The target was a bacterial HTH arsR-type domain-containing protein.

Target sequence: MTDTTSDADLATWAKALAHPARLAILRTLGARGECVCGEVVEVVGLAQSTVSQHLKVLREAGLIQGTADGPRSCYCLDADALTAVSAHLGAFFDGLDSCCADDCC

Starting minibinder sequence: NHDGGDGGDDDDRQTAFYFAIIYIDMSAGKLRRARRAGASEAELRAMRARARRLARRLARRLSRRRREFLDELFYLLHDRDDPAAAIRYWLRYA

The two are predicted to dock like this:
């Protein structure tokens, strides 16, 4: 039933998500509920060029979408991708958690 | 501060660090949603305790410095429920 392909996807998503700037960016986009276009996604303590680099990493991992808009870029959460990521990570952790009455595994 | 010396063990430890960070963040969100749905304080306390145990298990092979960082991150996200403070702390110490 389960296949090894999902484990590789999980590791790729984990690597993309495990950075404070990228988590902050995702929270900012989620809190706004809309796409952010041409505007700086402000994350406390980060330069705009650093935020742009993290947006690229998130887009390449499939967690956000960018529009082809020339010098003005728009970034939106990829709701379907984030739902899938959340489901896979949740199931992974739930399996570990339900196993962990301290002695199982 | 996380530049490693060895390739294989450092990759495994770096992966464990990634999962611990993600788990701490996701479990805090889960607890927050449970609170909004009306979970009792006893249920919330039990959820937090289970999350802390798993986060620490994920972090067992990490350096003391990384384990201490993850404990503080857990505290800020779970006990304080203050994601903005967690982000500021992280950026200063990561």
């Amino acid at each position: 039933m389960t296949d090894t392909t999902s484990d590789a996807d999980l590791a790729t998503w984990a690597k993309a998500l495990a950075h404070p700037a990228r988590l902050a960016i995702l929270r900012t986009l989620g809190a706004r509920g809309e796409c952010v276009c041409g505007e700086v996604v402000e994350v406390v303590g980060l330069a705009q060029s650093t935020v742009s680099q993290h947006l690229k990493v998130l887009r390449e991992a499939g967690l956000i979408q960018g529009t082809a808009d020339g010098p003005r870029s728009c970034y939106c959460l990829d709701a379907d991708a984030l739902t899938a990521v959340s489901a896979h990570l949740g199931a992974f952790f739930d399996g570990l958690d339900s196993c962990c009455a301290d002695d199982c595994c | 501060n996380h530049d490693g010396g060895d390739g294989g063990d450092d990759d495994d430890r770096q992966t464990a660090f990634y999962f611990a960070i993600i788990y701490i963040d996701m479990s805090a969100g889960k607890l927050r949603r449970a609170r909004r749905a009306g979970a009792s304080e006893a249920e919330l306390r039990a959820m937090r305790a289970r999350a802390r145990r798993l986060a620490r298990r994920l972090a067992r092979r990490l350096s003391r410095r990384r384990r201490e960082f993850l404990d503080e991150l857990f505290y800020l996200l779970h006990d304080r429920d203050d994601p903005a403070a967690a982000i500021r702390y992280w950026l200063r110490y990561a």

Every structure and outcome here was predicted by computation, and none was measured.

Round 1 tried W90E in the binder's fourth helix, where the tryptophan rested against the target's H19 and P20. Against the starting design, our first baseline, the variant was predicted to be worse, and it could not be placed reliably on the target. A broad ring suits histidine and proline surfaces, and a charged glutamate was probably a poor stand-in.

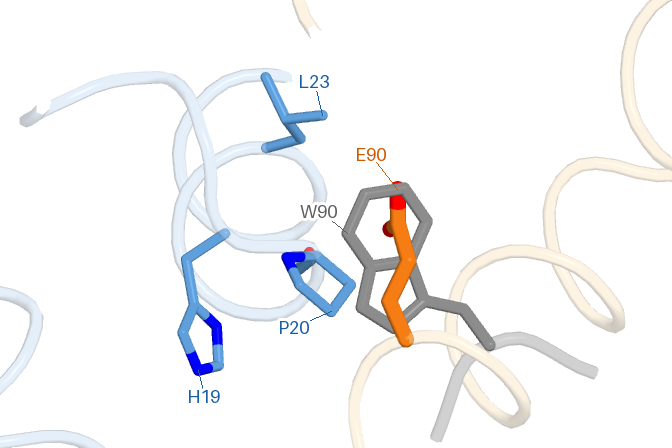
W90E is shown with the old side chain gray, the new one orange, and target residues H19, P20 and L23 blue. Here and below, any dashes link polar atoms that lie close in one sampled model; a bond that most other predictions lack is treated as absent in the text.

Round 2 combined I22N, K30R, R32M and R88V. In the binder's first helix, I22 touched target A14, L17, A18 and F93, K30 paired with target D94, and R32 sat near the like charge of target R27. In the fourth helix, R88 touched target V44. The modelled binder was likely far looser than the baseline, and no dependable pose emerged. A polar asparagine among hydrophobic neighbors was a plausible cause, though its effect was not isolated.

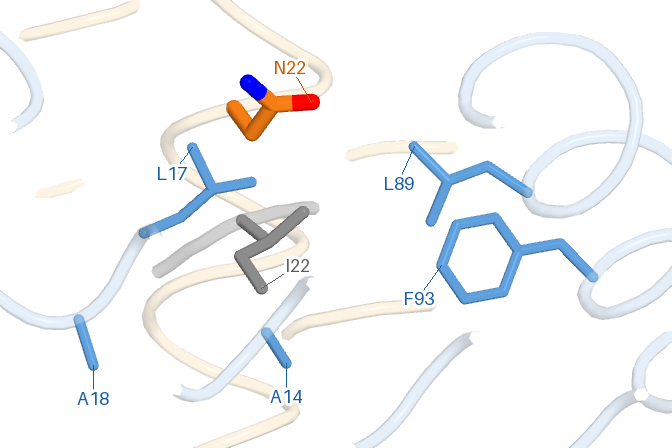
Binder substitution I22N is shown among target A14, L17, A18, L89 and F93.

Round 3 made L54Y in the second helix, where the leucine only grazed target F93, L96 and D97. All told, the variant was predicted to bind the target more weakly. Its placement was uncertain, so contacts could not explain why, although the larger ring may have been awkward to accommodate.

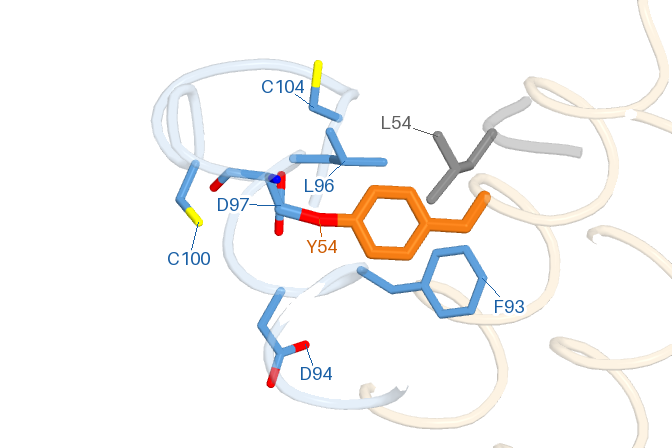
Binder substitution L54Y is shown near target F93, L96 and D97.

Round 4 brought together Y23F, A51Y, L73S and W90L. The binder's Y23 leaned on target F93 and its W90 on target H19 and P20, while A51 and L73 had no consistent target partner. Applied to the baseline, the set was predicted to disfavor binding. No clear arrangement resulted. Losing the tryptophan ring echoed round 1, but the other substitutions could have contributed.

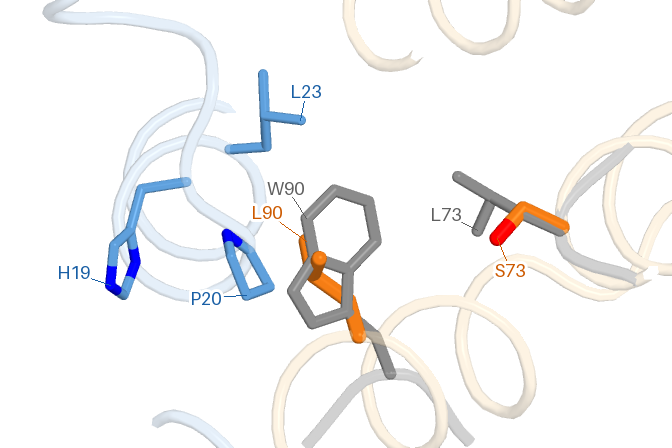
W90L and L73S are shown overlaid on the baseline's pose, with target H19, P20 and L23.

Round 5 tested Y18W, F19L, M26V and L62Y. Along the first helix, Y18 met target K15 and A18, F19 met target L10, A14, F92 and F93, and M26 met target S86, L89 and F93. The binder's loop residue L62 made no lasting contact. Compared with the baseline, the computed result was worse, with no trustworthy pose. Smaller side chains at binder positions 19 and 26 may have left the hydrophobic surface less well covered.

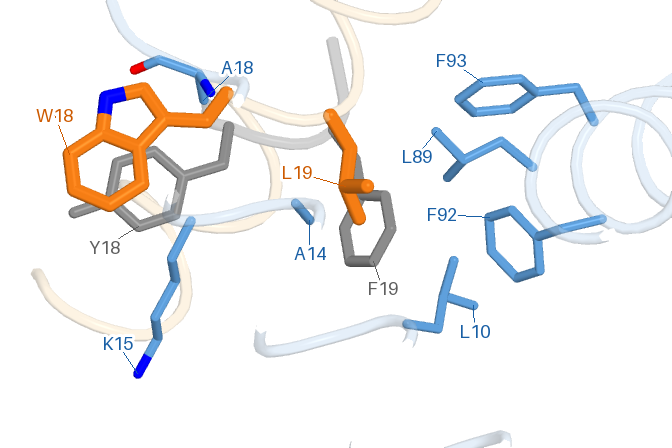
F19L and Y18W are shown with target L10, A14, K15, A18, F92 and F93.

Round 6 tried F19V, I21V, D25E and R50T. The binder's F19 lay in that same hydrophobic patch, I21 had no regular partner, and D25 and R50 formed salt bridges with target R27 and D97, respectively. The binder was expected to be looser than the baseline, and its position was unresolved. Shrinking F19 or removing the charge of R50 could each have mattered.

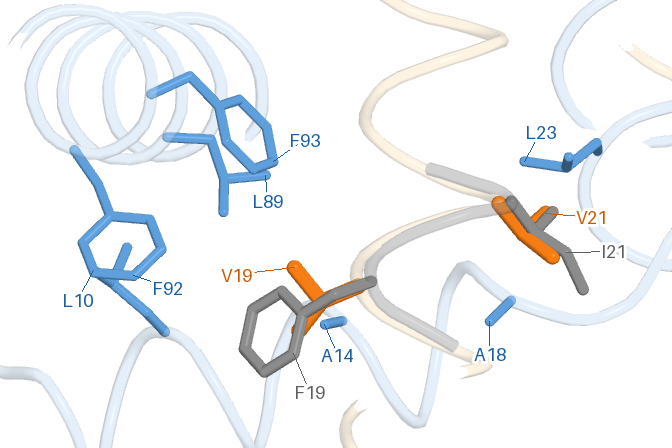
F19V and I21V are shown with target L10, A14, A18, L23, F92 and F93.

Round 7 made Y18Q alone, replacing the tyrosine that lay against target K15 and A18. All told, the variant was predicted to bind about as well as the baseline, and it was not kept. Glutamine touched the same residues, and binder R57 picked up target C104. Apparently binder position 18 did not need an aromatic ring.

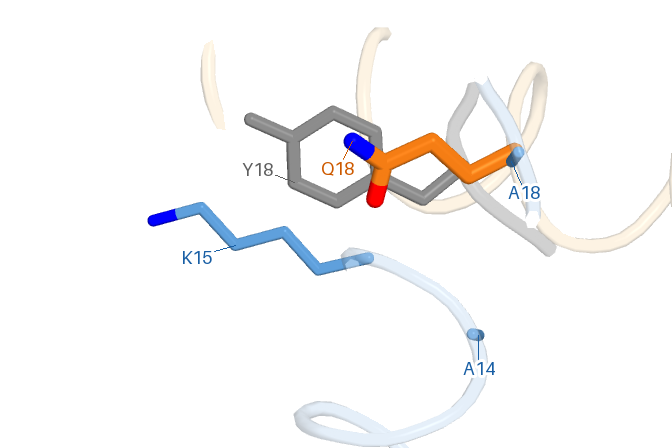
Binder substitution Y18Q is shown beside target A14, K15 and A18.

Round 8 combined Y18R, I21L, I22E and R57Y. Binder Y18 touched target K15 and A18, I21 had no stable contact, I22 nestled among target A14, L17, A18 and F93, and R57 touched target C100. Applied to the baseline, these substitutions were predicted to disfavor binding strongly. The complex could not be modelled with confidence. As in round 2, a polar group replaced I22, and burying a charge would likely be costly, though the blame could have been shared.

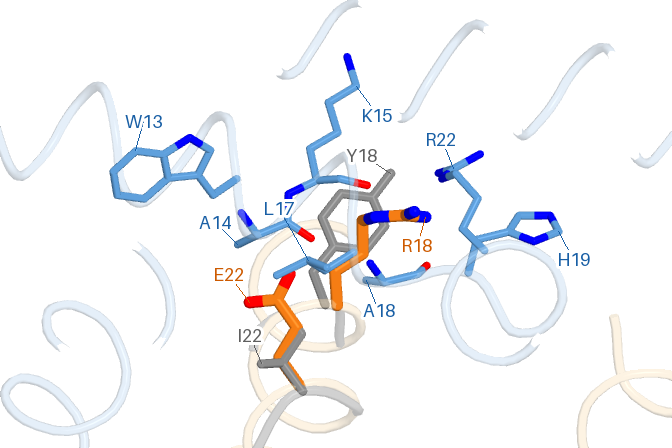
I22E and Y18R are shown overlaid on the baseline's pose, with target A14, K15, L17 and A18.

Round 9 paired R50F with L54V in the second helix. R50 had formed a salt bridge with target D97, and L54 had brushed target F93, L96 and D97. Against the baseline, the pair was predicted to be worse and gave no reliable pose. Phenylalanine could not preserve the salt bridge, which offered one possible explanation, and the shorter valine offered another.

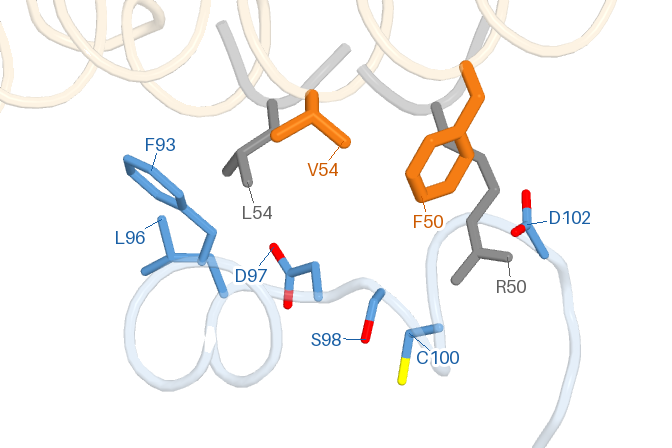
R50F and L54V are shown near target F93, L96, D97 and C100.

Round 10 made D25L in the first helix, replacing the aspartate that paired with target R27. The modelled binder was likely far tighter than the baseline, and it became the new baseline. The leucine only lightly touched target L23, while binder T15 and F19 both gained contact with target A11. So light a touch hardly explained so large an effect. Perhaps shielding the aspartate from water had cost more than its salt bridge repaid, and a nonpolar residue let the helix settle better.

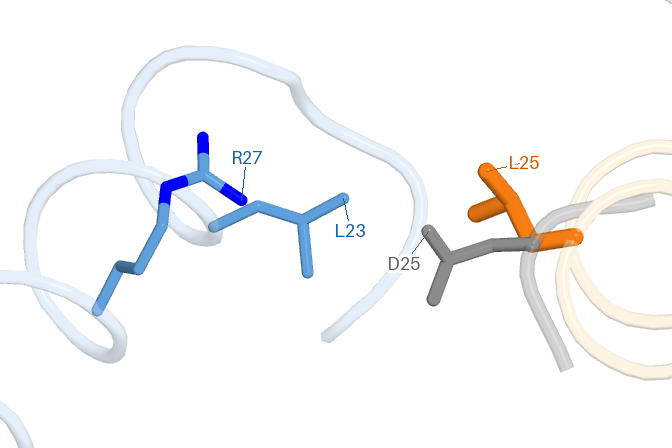
Binder substitution D25L is shown with target L23 and R27.

Round 11 tested Y18D, M26Y, I87W and L91F. In the baseline's first helix, Y18 touched target A14, K15 and A18, and M26 touched target L89 and F93. In its fourth, I87 skimmed target R27 and L91 rested on target P20. All told, the variant was predicted to bind more strongly, and all four substitutions were carried forward.

Binder D18 kept the tyrosine's neighbors, while Y26 lay against target G90 and F93 and hydrogen-bonded to target D94. W87 spread across target P20, L23, A24 and R27, and F91 reached target P20, A21 and L46. Elsewhere, binder Y23 gained packing and a hydrogen bond with target D97, and K30 paired with target D94, while T15 and R50 lost their packing on target A11 and D97. Wider aromatic coverage around target P20 was a plausible benefit, but no single substitution could be credited.

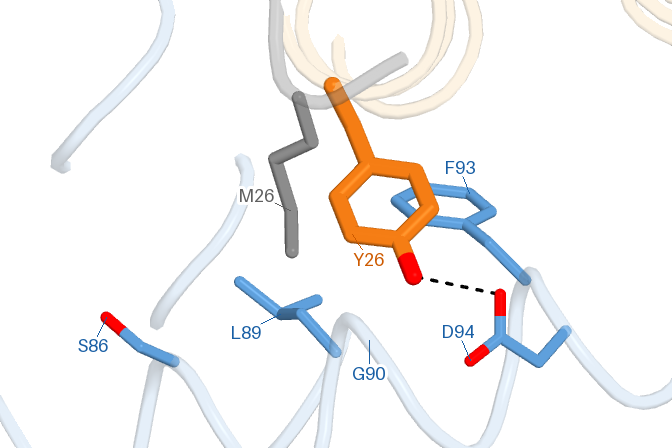
Binder substitution M26Y is shown with target S86, L89, G90, F93 and D94.

Round 12 paired R50Y with W90S. Binder R50 now only grazed target D97, whereas W90 covered target A18, H19, P20 and L23. Applied to the baseline, the pair was predicted to disfavor binding heavily, and no convincing pose was found. Serine was probably much too small to replace the ring, consistent with the earlier substitutions there, although R50Y was not tested separately.

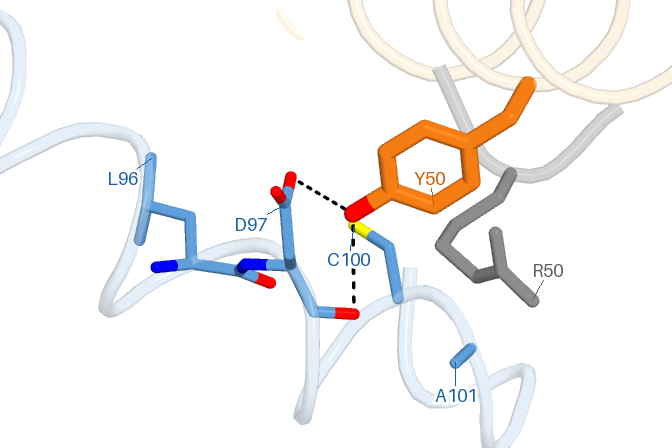
Binder substitution R50Y is shown near target L96, D97, C100 and A101.

Round 13 made R57I in the second helix, where the arginine lay against the target's terminal C105 and hydrogen-bonded to its backbone. Against the baseline, the computed result was about equivalent, so the baseline stayed. Isoleucine still touched that cysteine without the hydrogen bond, suggesting that the bond contributed little.

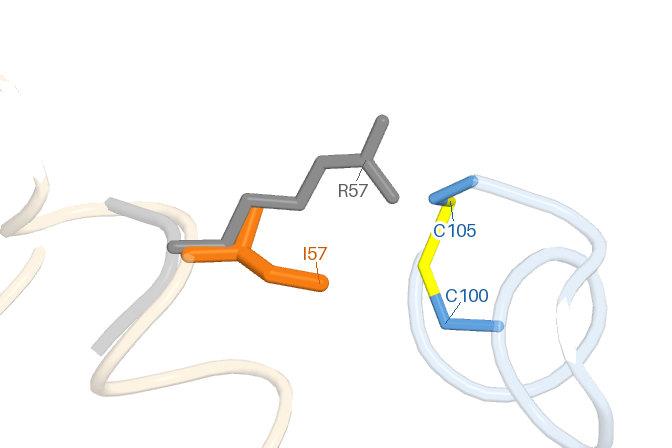
Binder substitution R57I is shown with target C100 and C105.

Round 14 tried R57D, replacing the same arginine beside target C105. The binder was expected to be on par with the baseline, which again stayed. Aspartate made no persistent contact with the target. Since the charge was reversed and the contact lost with little effect, this position seemed peripheral.

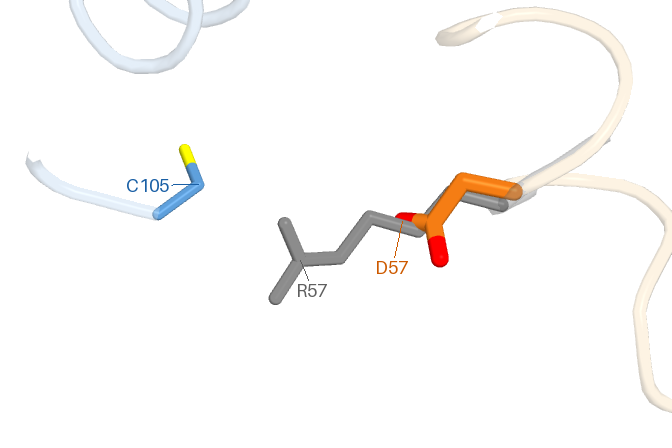
Binder substitution R57D is shown with target C105.

Round 15 combined D18E, I21F, L54Y and W90L. Binder D18 touched target A14, K15 and A18, I21 touched target A18, L54 touched target L96, and W90 spanned target A18, H19, P20 and L23. All told, the variant was predicted to bind far more weakly.

Binder E18 retained target K15 and A18, F21 reached target A18 and L23, and Y54 stayed on target L96. L90 held only target P20, which binder W87 and F91 both lost, and Y23 no longer packed against target D97. The tryptophan may therefore have helped seat its aromatic neighbors too, but L54Y had been unfavorable alone and could have shared the responsibility.

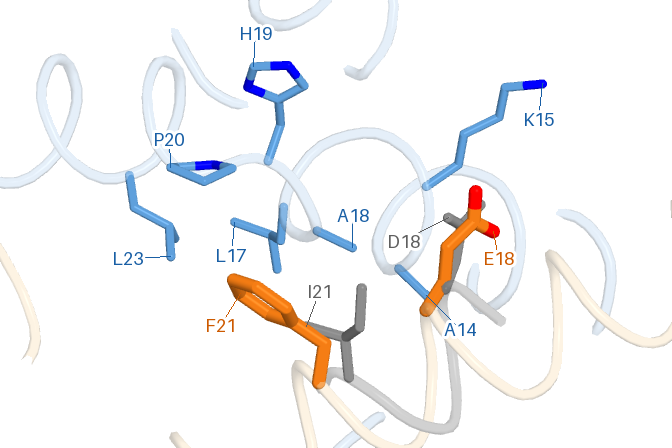
D18E and I21F are shown with target A14, K15, A18 and L23.

Round 16 paired I22V with Y26M in the first helix. I22 had touched target A14, L17, A18 and F93, while Y26 had touched target G90 and F93 and hydrogen-bonded to target D94. Applied to the baseline, the pair was predicted to favor binding, and both were kept.

Valine held target A14, L17 and F93, and the restored methionine lay along target S86, L89 and F93. Binder R50 regained its salt bridge with target D97, while Y23 lost its contacts there and F19 lost target A11. A smaller hydrophobic residue beside a flexible one may have fitted this surface better, though their contributions could not be separated.

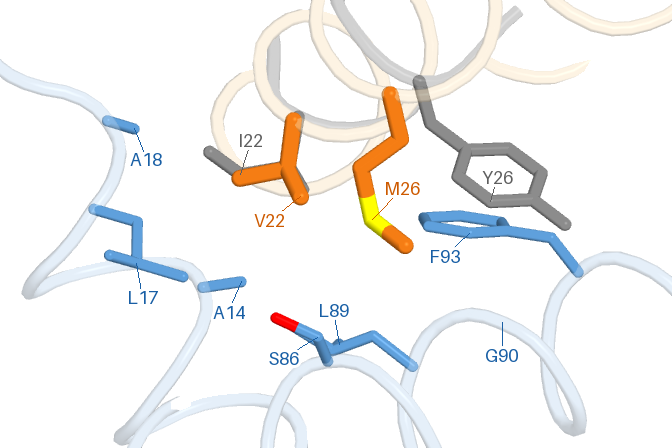
I22V and Y26M are shown with target A14, L17, A18, S86, L89, G90 and F93.

That variant was the best overall, predicted to bind far better than the start, from which it differed by Y18D, I22V, D25L, I87W and L91F. Its interface was modelled with confidence.

Final sequence: NHDGGDGGDDDDRQTAFDFAIVYILMSAGKLRRARRAGASEAELRAMRARARRLARRLARRLSRRRREFLDELFYLLHDRDDPAAAWRYWFRYA

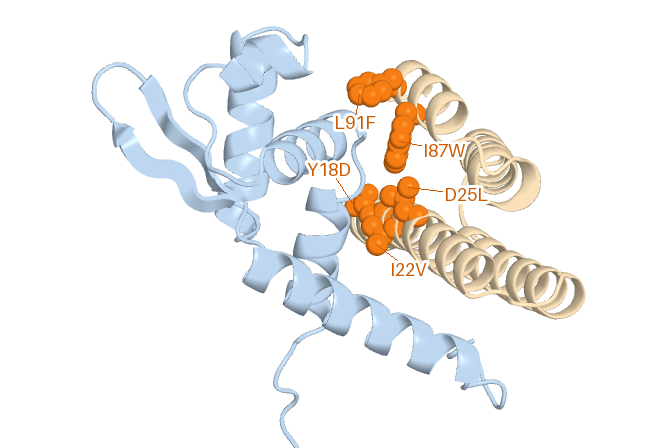
The whole final complex is shown with the target pale blue, the binder pale orange, and side chains that differ from the start as orange spheres.

So what did this target want from a binder? The predictions favored hydrophobic coverage of two neighboring surfaces. On the first helix, binder F19, V22, Y23 and M26 covered the patch formed by target L10, A14, L17, L89, F92 and F93. The preferred design had aromatic rings at 19 and 23, a compact nonpolar side chain at 22 and methionine at 26. Leucine in place of aspartate at 25 was the clearest individual gain, even at the price of a salt bridge.

On the fourth helix, the predictions favored large aromatics at binder positions 87, 90 and 91, around target H19, P20 and L23, with the firmest evidence for W90. On the second, they favored keeping L54 and, less certainly, R50 beside target L96 and D97. Binder positions 18 and 57 were more tolerant. The predictions argued against replacing W90 or putting tyrosine at 54 and, from combined substitutions only, against shrinking F19 or placing a polar or charged side chain at 22.